# A nanobody against a PIN domain-containing protein: design review

The site on this bacterial PIN domain-containing protein posed a mixed chemical problem. Its helices and loops placed leucines and prolines close beside glutamates and arginines, so a binder had to cover nonpolar surface while accommodating charges of both signs. The binder was a nanobody, and each variant was made from the best design so far, called the incumbent. All structures and binding effects were computed rather than measured.

Target sequence: MGRRYLLDTHVLIWALTEPERLSPRVRALLEDPDTPLLVSSASAWEMATKHRLGKLSGAEAVLEGLEGHLSRLGAEELPIRLAHALLAGRLPGEQRDPFDRILAAQSLVEGLVLLTTDRAFPSFGVETLW

Starting nanobody: EVQLLESGGGLVQPGGSLRLSCAASGFTRNLGVMSWVRQAPGKGPEWVSGIQSLIGEIYYADSVKGRFTISRDNSKNTLYLQMNSLRAEDTAVYYCARVYLIDDGFLIDYRGQGTLVTVSS

Structure prediction before any mutation:
Amino acid sequence: MGRRYLLDTHVLIWALTEPERLSPRVRALLEDPDTPLLVSSASAWEMATKHRLGKLSGAEAVLEGLEGHLSRLGAEELPIRLAHALLAGRLPGEQRDPFDRILAAQSLVEGLVLLTTDRAFPSFGVETLW
Amino acid sequence: EVQLLESGGGLVQPGGSLRLSCAASGFTRNLGVMSWVRQAPGKGPEWVSGIQSLIGEIYYADSVKGRFTISRDNSKNTLYLQMNSLRAEDTAVYYCARVYLIDDGFLIDYRGQGTLVTVSS
């Protein structure tokens, strides 16, 4: 099949801390060792930002040692590249969350399926799964 | 194949101590809470303590806080429960389990065969 999956930031947080909040489909997909999983550096930026602003209480355990957590999850980091950043700025529509725009752009440029519940992503033309 | 194998149960006097072990194997991407769940005769299962598999956060039920200590040995894939200051109400079959914690309880998707702990004079 060869599809690769990008986790949105909340799905990443749930996978690490509250996996019961994942759909059964997404939880099974994440636990399958053959599933290629990606996590954007934008999600690390989003989590660190929201934690600093007091909008993500209890995130310190996630942020401390995040690279190790991703390794145990079997997820590969997806860095933000120039093409991702340019497309994120150019996407049409009124969505203004820069983190969501980066995730959408990365999904489109890299041909990824985004694991998310957020209905804003299909409006960018992003393939999503929940 | 996931396997969970408990050991260390037995008969102990009130106030005594016991250490349970669980050998775990077969998990490749483990998102759940590796836990001890106990079931007393005629009662439903009670979640006792757990460790989040990925981030290592440790949790205890209120009924055991301060008396029980959960730990794990990363090199042996083994989960432990050190039980101190045991009481008659701690008598139960203790299961090693993978659990997802939810608002009104917990969901078990893998469980061992259990080890009996009896606290009696």

Numbering is sequential along each chain and follows no antibody scheme.

## 1. Position 54

The first change was L to Y at position 54 in CDR2. The leucine lay against the target's L16, R72 and L73, and its backbone hydrogen-bonded to H69 and R72. Due to this change, the predicted interaction was undermined, and the starting design remained the incumbent. No reliable pose emerged, but a larger ring with a polar hydroxyl may have fitted poorly between the target's leucines.

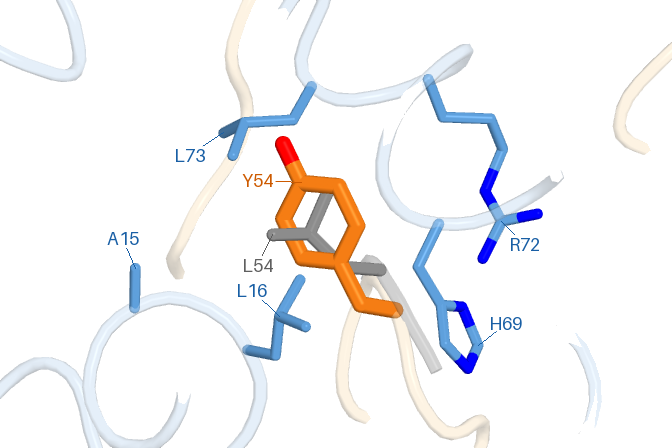
L to Y at position 54, with the old side chain in gray, the new one in orange and target residues including L16, H69, R72 and L73 in blue. Throughout, dashed lines are the polar contacts of just the one model drawn; the discussion ignores those that don't recur across predictions.

## 2. Positions 29 and 54

This variant combined R to Y at position 29 with L to I at position 54. The CDR1 arginine rested on the target's E31, P33, L37, L73 and G74 and hydrogen-bonded to the backbone of D32, T35, L73 and G74. With both changes, the modelled hold on the target loosened greatly, and neither was kept. The binder could not be placed with confidence. Tyrosine probably could not reproduce arginine's spread of hydrogen bonds, although the differently branched isoleucine may also have contributed.

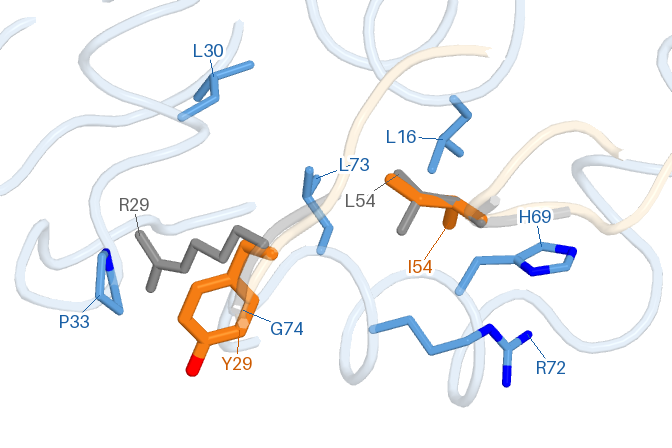
R to Y at position 29 and L to I at position 54, with target L16, P33, L73 and G74.

## 3. Positions 29 and 57

R to S at position 29 shortened the same arginine, while E to M at position 57 replaced a residue that only grazed the target's A61. The variant was predicted to leave the binder far less able to bind, and it was dropped. Its pose was uncertain. Serine's short reach toward the target backbone was a likely cause, though the methionine's effect could not be separated.

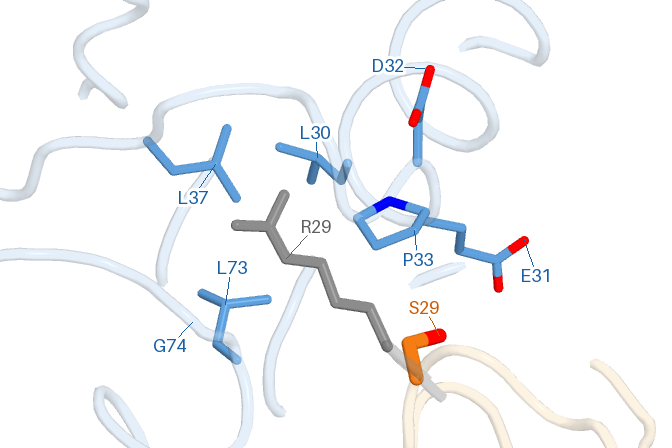
R to S at position 29, overlaid on the earlier pose beside target D32, P33, L37 and G74.

## 4. Position 54

L to E at position 54 put an acid where leucine had met the target's L16, R72 and L73. Due to the glutamate, the computed interaction was severely undermined, and the incumbent stood. There was no dependable pose to inspect. The target's R72 might have offered a charge partner, but stripping water from a carboxylate beside leucines plausibly cost more than any pairing returned.

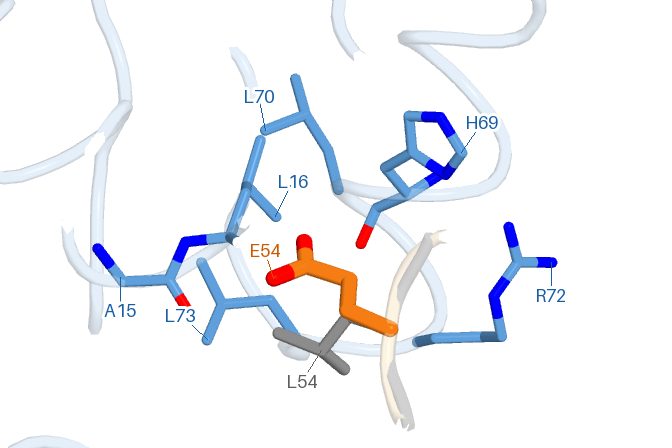
L to E at position 54, overlaid on the earlier pose beside target L16, H69, R72 and L73.

## 5. Positions 54 and 55

L to F at position 54 came with I to L at position 55. Both old side chains touched the target's L16, and the isoleucine also met H69. With this pair, the predicted hold loosened, and both were discarded. The new contacts could not be established. Since phenylalanine lacks tyrosine's hydroxyl, ring bulk seemed a possible common problem at position 54, though the change at 55 clouded the comparison.

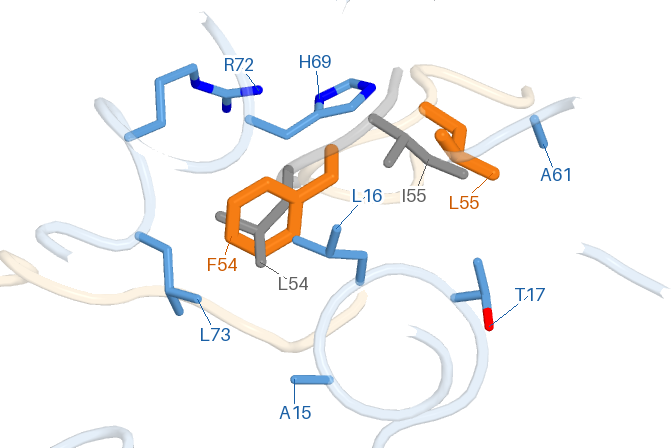
L to F at position 54 and I to L at position 55, with target L16, T17, H69 and L73.

## 6. Positions 29 and 98

R to S at position 29 returned alongside R to Y at position 98, whose CDR3 arginine formed a salt bridge with the target's E31. The variant was expected to bind far less well and was set aside. No trustworthy arrangement was found. Removing both positive charges near E31 was a plausible cause, but the salt bridge's own value remained untested.

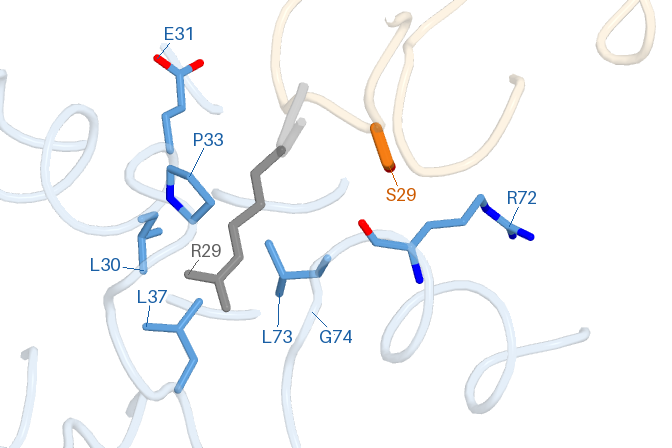
R to S at position 29, overlaid on the earlier pose beside target E31, P33, L37 and G74.

## 7. Position 31

L to A at position 31 trimmed a CDR1 side chain nestled against the target's A15, P19, L30 and E31. Due to this change alone, the modelled interaction was badly undermined, so leucine stayed. Although the variant's placement was unresolved, a methyl group was probably too small to cover this largely nonpolar patch.

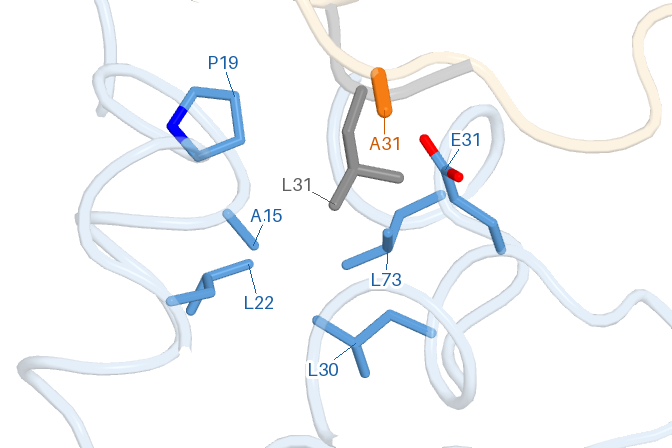
L to A at position 31, overlaid on the earlier pose beside target A15, P19, L30 and E31.

## 8. Position 32

G to R at position 32 replaced a glycine that had no consistent contact with the target. With the arginine, the computed hold loosened sharply, and glycine was retained. No reliable pose resulted, and contacts did not explain the loss. A long side chain might have crowded its neighbours or distorted CDR1.

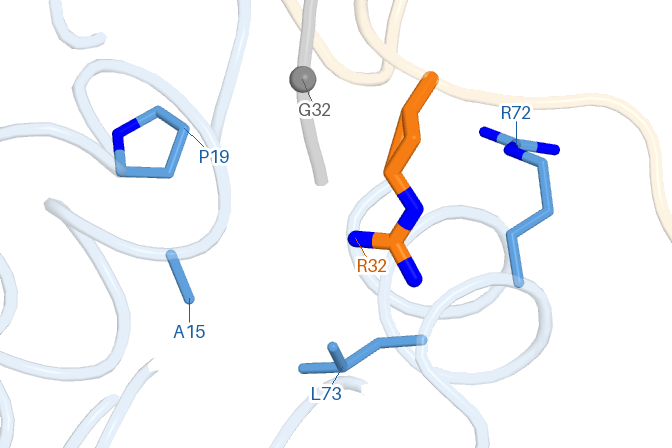
G to R at position 32, overlaid on the earlier pose beside target A15, P19, R72 and L73.

## 9. Positions 55 and 101

I to Y at position 55 was paired with L to Y at position 101. The isoleucine sat against the target's L16 and H69, whereas the leucine merely brushed E20. The variant was predicted to leave the binder much less able to bind, and it went no further. Its geometry stayed uncertain. Crowding at the more closely engaged position 55 was one possibility, but neither tyrosine was tested alone.

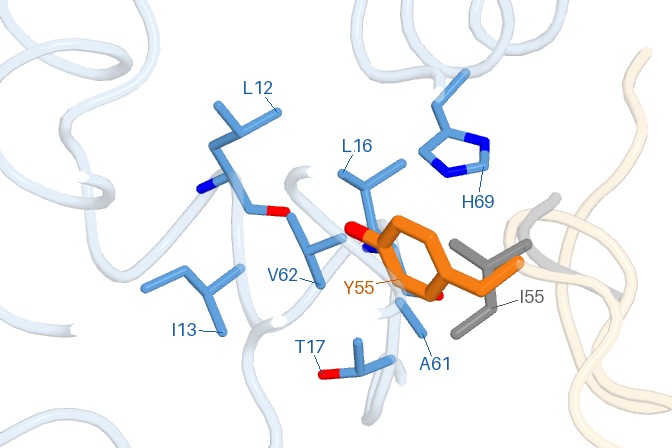
I to Y at position 55, overlaid on the earlier pose beside target L16, T17, A61 and H69.

## 10. Positions 33 and 52

This variant made V to I at position 33 and Q to R at position 52. The valine had no lasting target contact, and the glutamine only skimmed the target's L16, T17 and P19. Due to these changes, the predicted interaction was greatly reinforced, and the variant became the incumbent.

The binder's R52 lay against the target's P19 and formed a salt bridge with E20, which I33 touched lightly. Elsewhere, binder I55 reached target T17, and the backbone of binder L101 hydrogen-bonded to E20. The binder's framework R72 also came near the target's R72, a potential repulsion. Fuller engagement of E20 probably drove the gain, though the credit belonged to the pair.

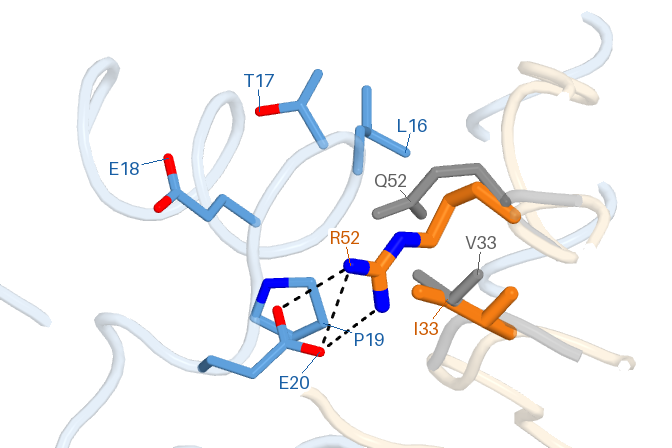
Q to R at position 52 and V to I at position 33, with target L16, T17, P19 and E20.

## 11. Positions 28 and 29

T to Y at position 28 enlarged a residue resting on the target's P33, and R to E at position 29 reversed the charge of the arginine bonded to the target backbone. With both, the modelled hold loosened drastically, and the incumbent stayed. The complex could not be confidently modelled. Glutamate cannot donate arginine's hydrogen bonds and may have been repelled by the target's E31 and D32; the tyrosine's share was unknown.

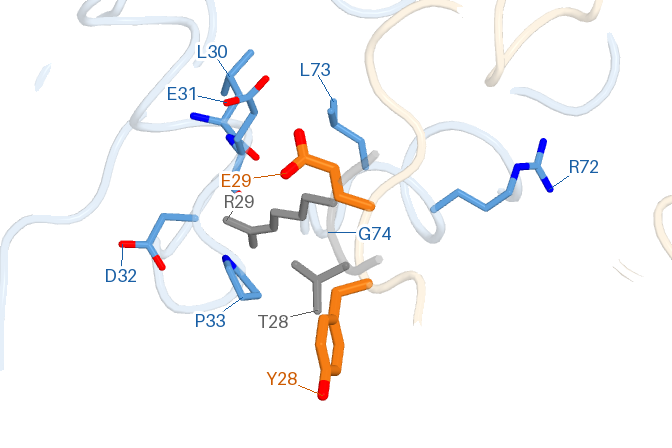
R to E at position 29 and T to Y at position 28, with target E31, D32, P33 and G74.

## 12. Positions 29 and 100

R to F at position 29 accompanied Y to K at position 100. Besides the arginine's backbone bonds, this put at stake a CDR3 ring that covered the target's P19, E20 and R27, with a hydrogen bond to E31. The variant was expected to be far less able to bind and was not adopted. No clear pose emerged. Phenylalanine's side chain has no hydrogen-bond donor, and lysine may have suited the target's R27 poorly, so either could have hurt.

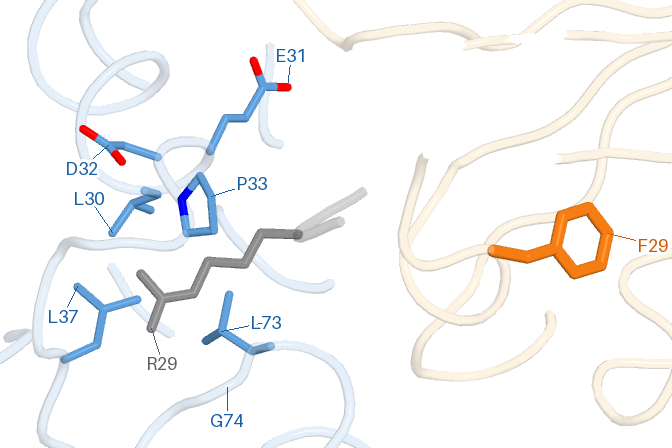
R to F at position 29, overlaid on the earlier pose beside target E31, D32, P33 and L37.

## 13. Positions 29 and 101

R to Q at position 29 was joined by L to Q at position 101, where leucine now touched the target's E20 and bonded to it through the backbone. Due to the glutamines, the computed interaction was heavily undermined, and both were rejected. Their contacts were undetermined. A shorter, neutral donor seemed an inadequate substitute for arginine, although position 101 could have shared the blame.

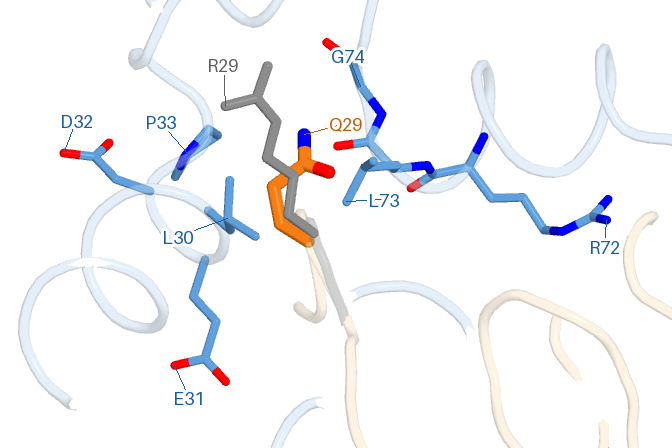
R to Q at position 29, with target D32, P33, L73 and G74.

## 14. Position 28

T to V at position 28 exchanged a hydroxyl for a methyl on the residue lying against the target's P33. With valine, the predicted hold was essentially unchanged, and the incumbent kept threonine. Valine met the same proline, suggesting that this contact depended more on shape than on the hydroxyl.

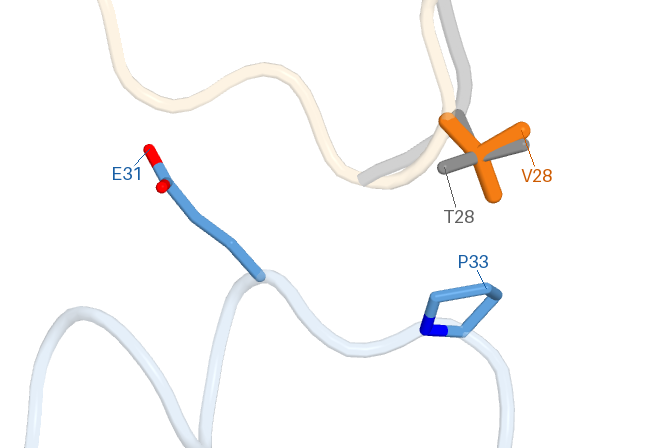
T to V at position 28, with target E31 and P33.

## 15. Position 100

Y to W at position 100 replaced the tyrosine that lay across the target's P19, E20 and R27 and hydrogen-bonded to E31. The variant was predicted to leave the binder better able to bind, and it became the incumbent. Tryptophan kept those neighbours and rested against E31 without the hydrogen bond. Its broader ring probably covered the proline and the nonpolar stems of the charged residues well enough to outweigh that loss.

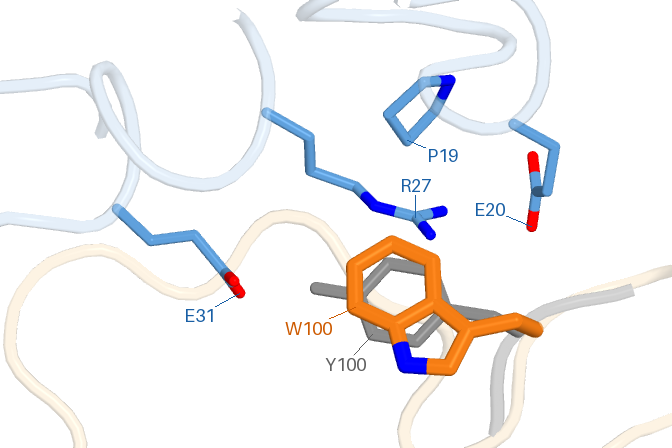
Y to W at position 100, with target P19, E20, R27 and E31.

## 16. Positions 29 and 31

R to D at position 29 replaced the backbone-binding arginine, and L to I at position 31 reshaped a side chain now touching the target's P19 and L30. Due to this pair, the modelled interaction was severely undermined, and neither was carried forward. No pose was convincing. Aspartate likely shared glutamate's difficulty near the acidic target loop, while isoleucine's effect stayed unresolved.

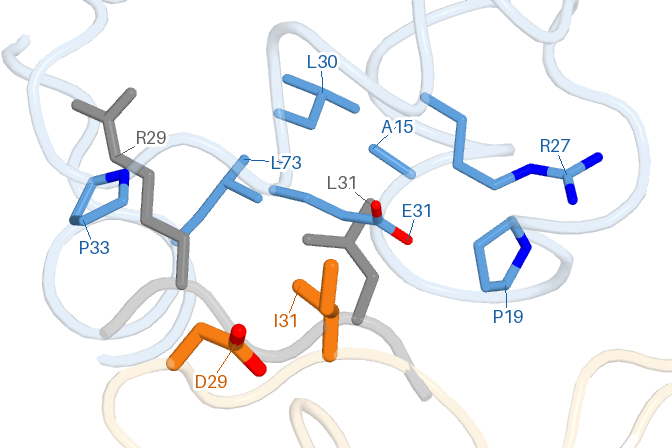
R to D at position 29 and L to I at position 31, with target P19, L30, E31 and P33.

## 17. Positions 31 and 53

L to G at position 31 removed the side chain covering the target's P19 and L30, while S to A at position 53 altered a residue in faint contact with its R72. With these changes, the computed hold loosened greatly, and the incumbent remained. The pose was indeterminate, but the result echoed alanine at position 31 and suggested lost nonpolar contact, without clearing the change at 53.

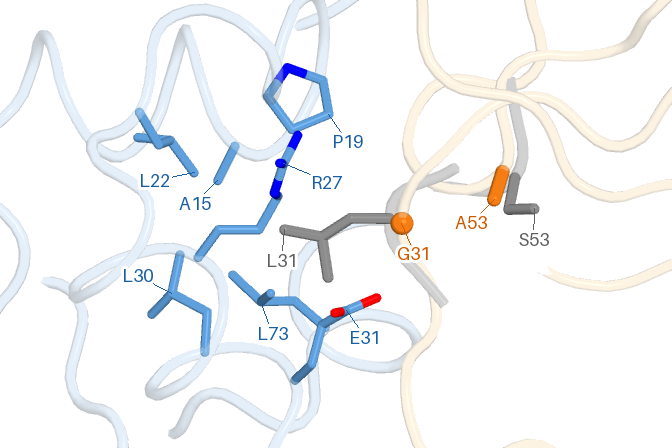
L to G at position 31 and S to A at position 53, overlaid on the earlier pose beside target A15, P19 and L30.

## 18. Positions 56 and 101

G to L at position 56 came with L to R at position 101. The glycine had no persistent target contact, and the leucine engaged the target's E20. The variant was predicted to leave the binder better able to bind, and both changes were kept.

The binder's L56 leaned on the target's R72, while R101 preserved the contact and backbone hydrogen bond with E20, with no salt bridge seen. Binder T28 gained a hydrogen bond to the backbone of target E31, which W100 no longer touched. Added cover on R72 or positive charge near E20 could have helped; neither change was isolated.

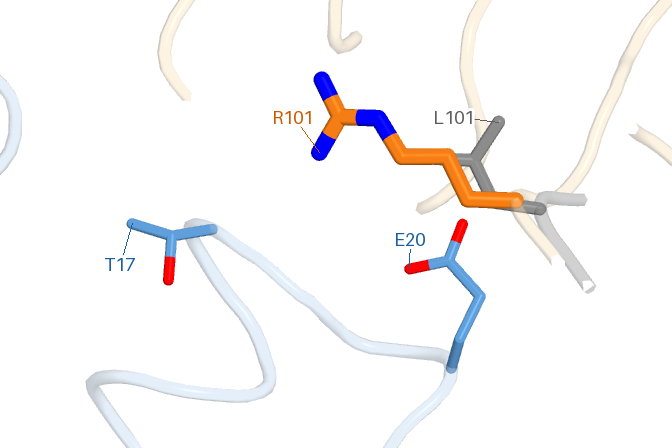
L to R at position 101, with target T17 and E20.

## The resulting design and the target's preferences

Variant 18 was the best overall, with a confidently modelled interface and far better predicted binding than the start. Its new residues were I33, R52, L56, W100 and R101.

Final nanobody: EVQLLESGGGLVQPGGSLRLSCAASGFTRNLGIMSWVRQAPGKGPEWVSGIRSLILEIYYADSVKGRFTISRDNSKNTLYLQMNSLRAEDTAVYYCARVWRIDDGFLIDYRGQGTLVTVSS

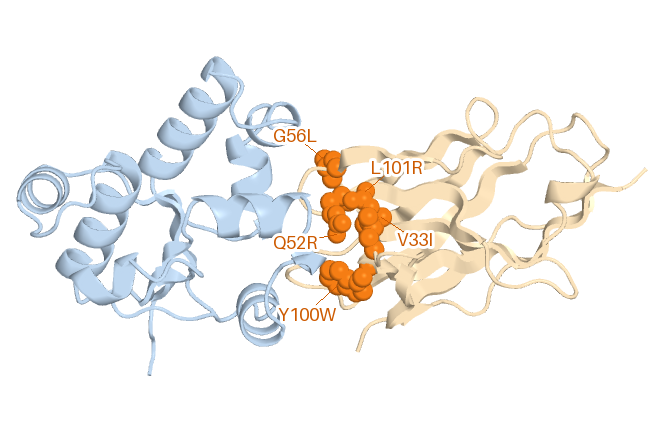
The whole final complex, with the target in pale blue, the binder in pale orange and side chains that differ from the start as orange spheres.

The predictions favored a binder that kept arginine at position 29 to bond with the target backbone, and leucines at 31 and 54 to cover nonpolar patches. Every replacement of R29 fared far worse, though each came with a second change. The binder's I55 on target L16 and its R98 paired with target E31 also stayed, on less direct evidence.

Around this core, the predictions favored a broad aromatic ring at 100, arginine at 52 facing the target's E20 together with isoleucine at 33, and leucine at 56 together with arginine at 101. Position 28 accepted threonine or valine. They argued against giving up arginine at 29, shrinking 31, putting arginine at 32, or placing a ring or, especially, an acid at 54.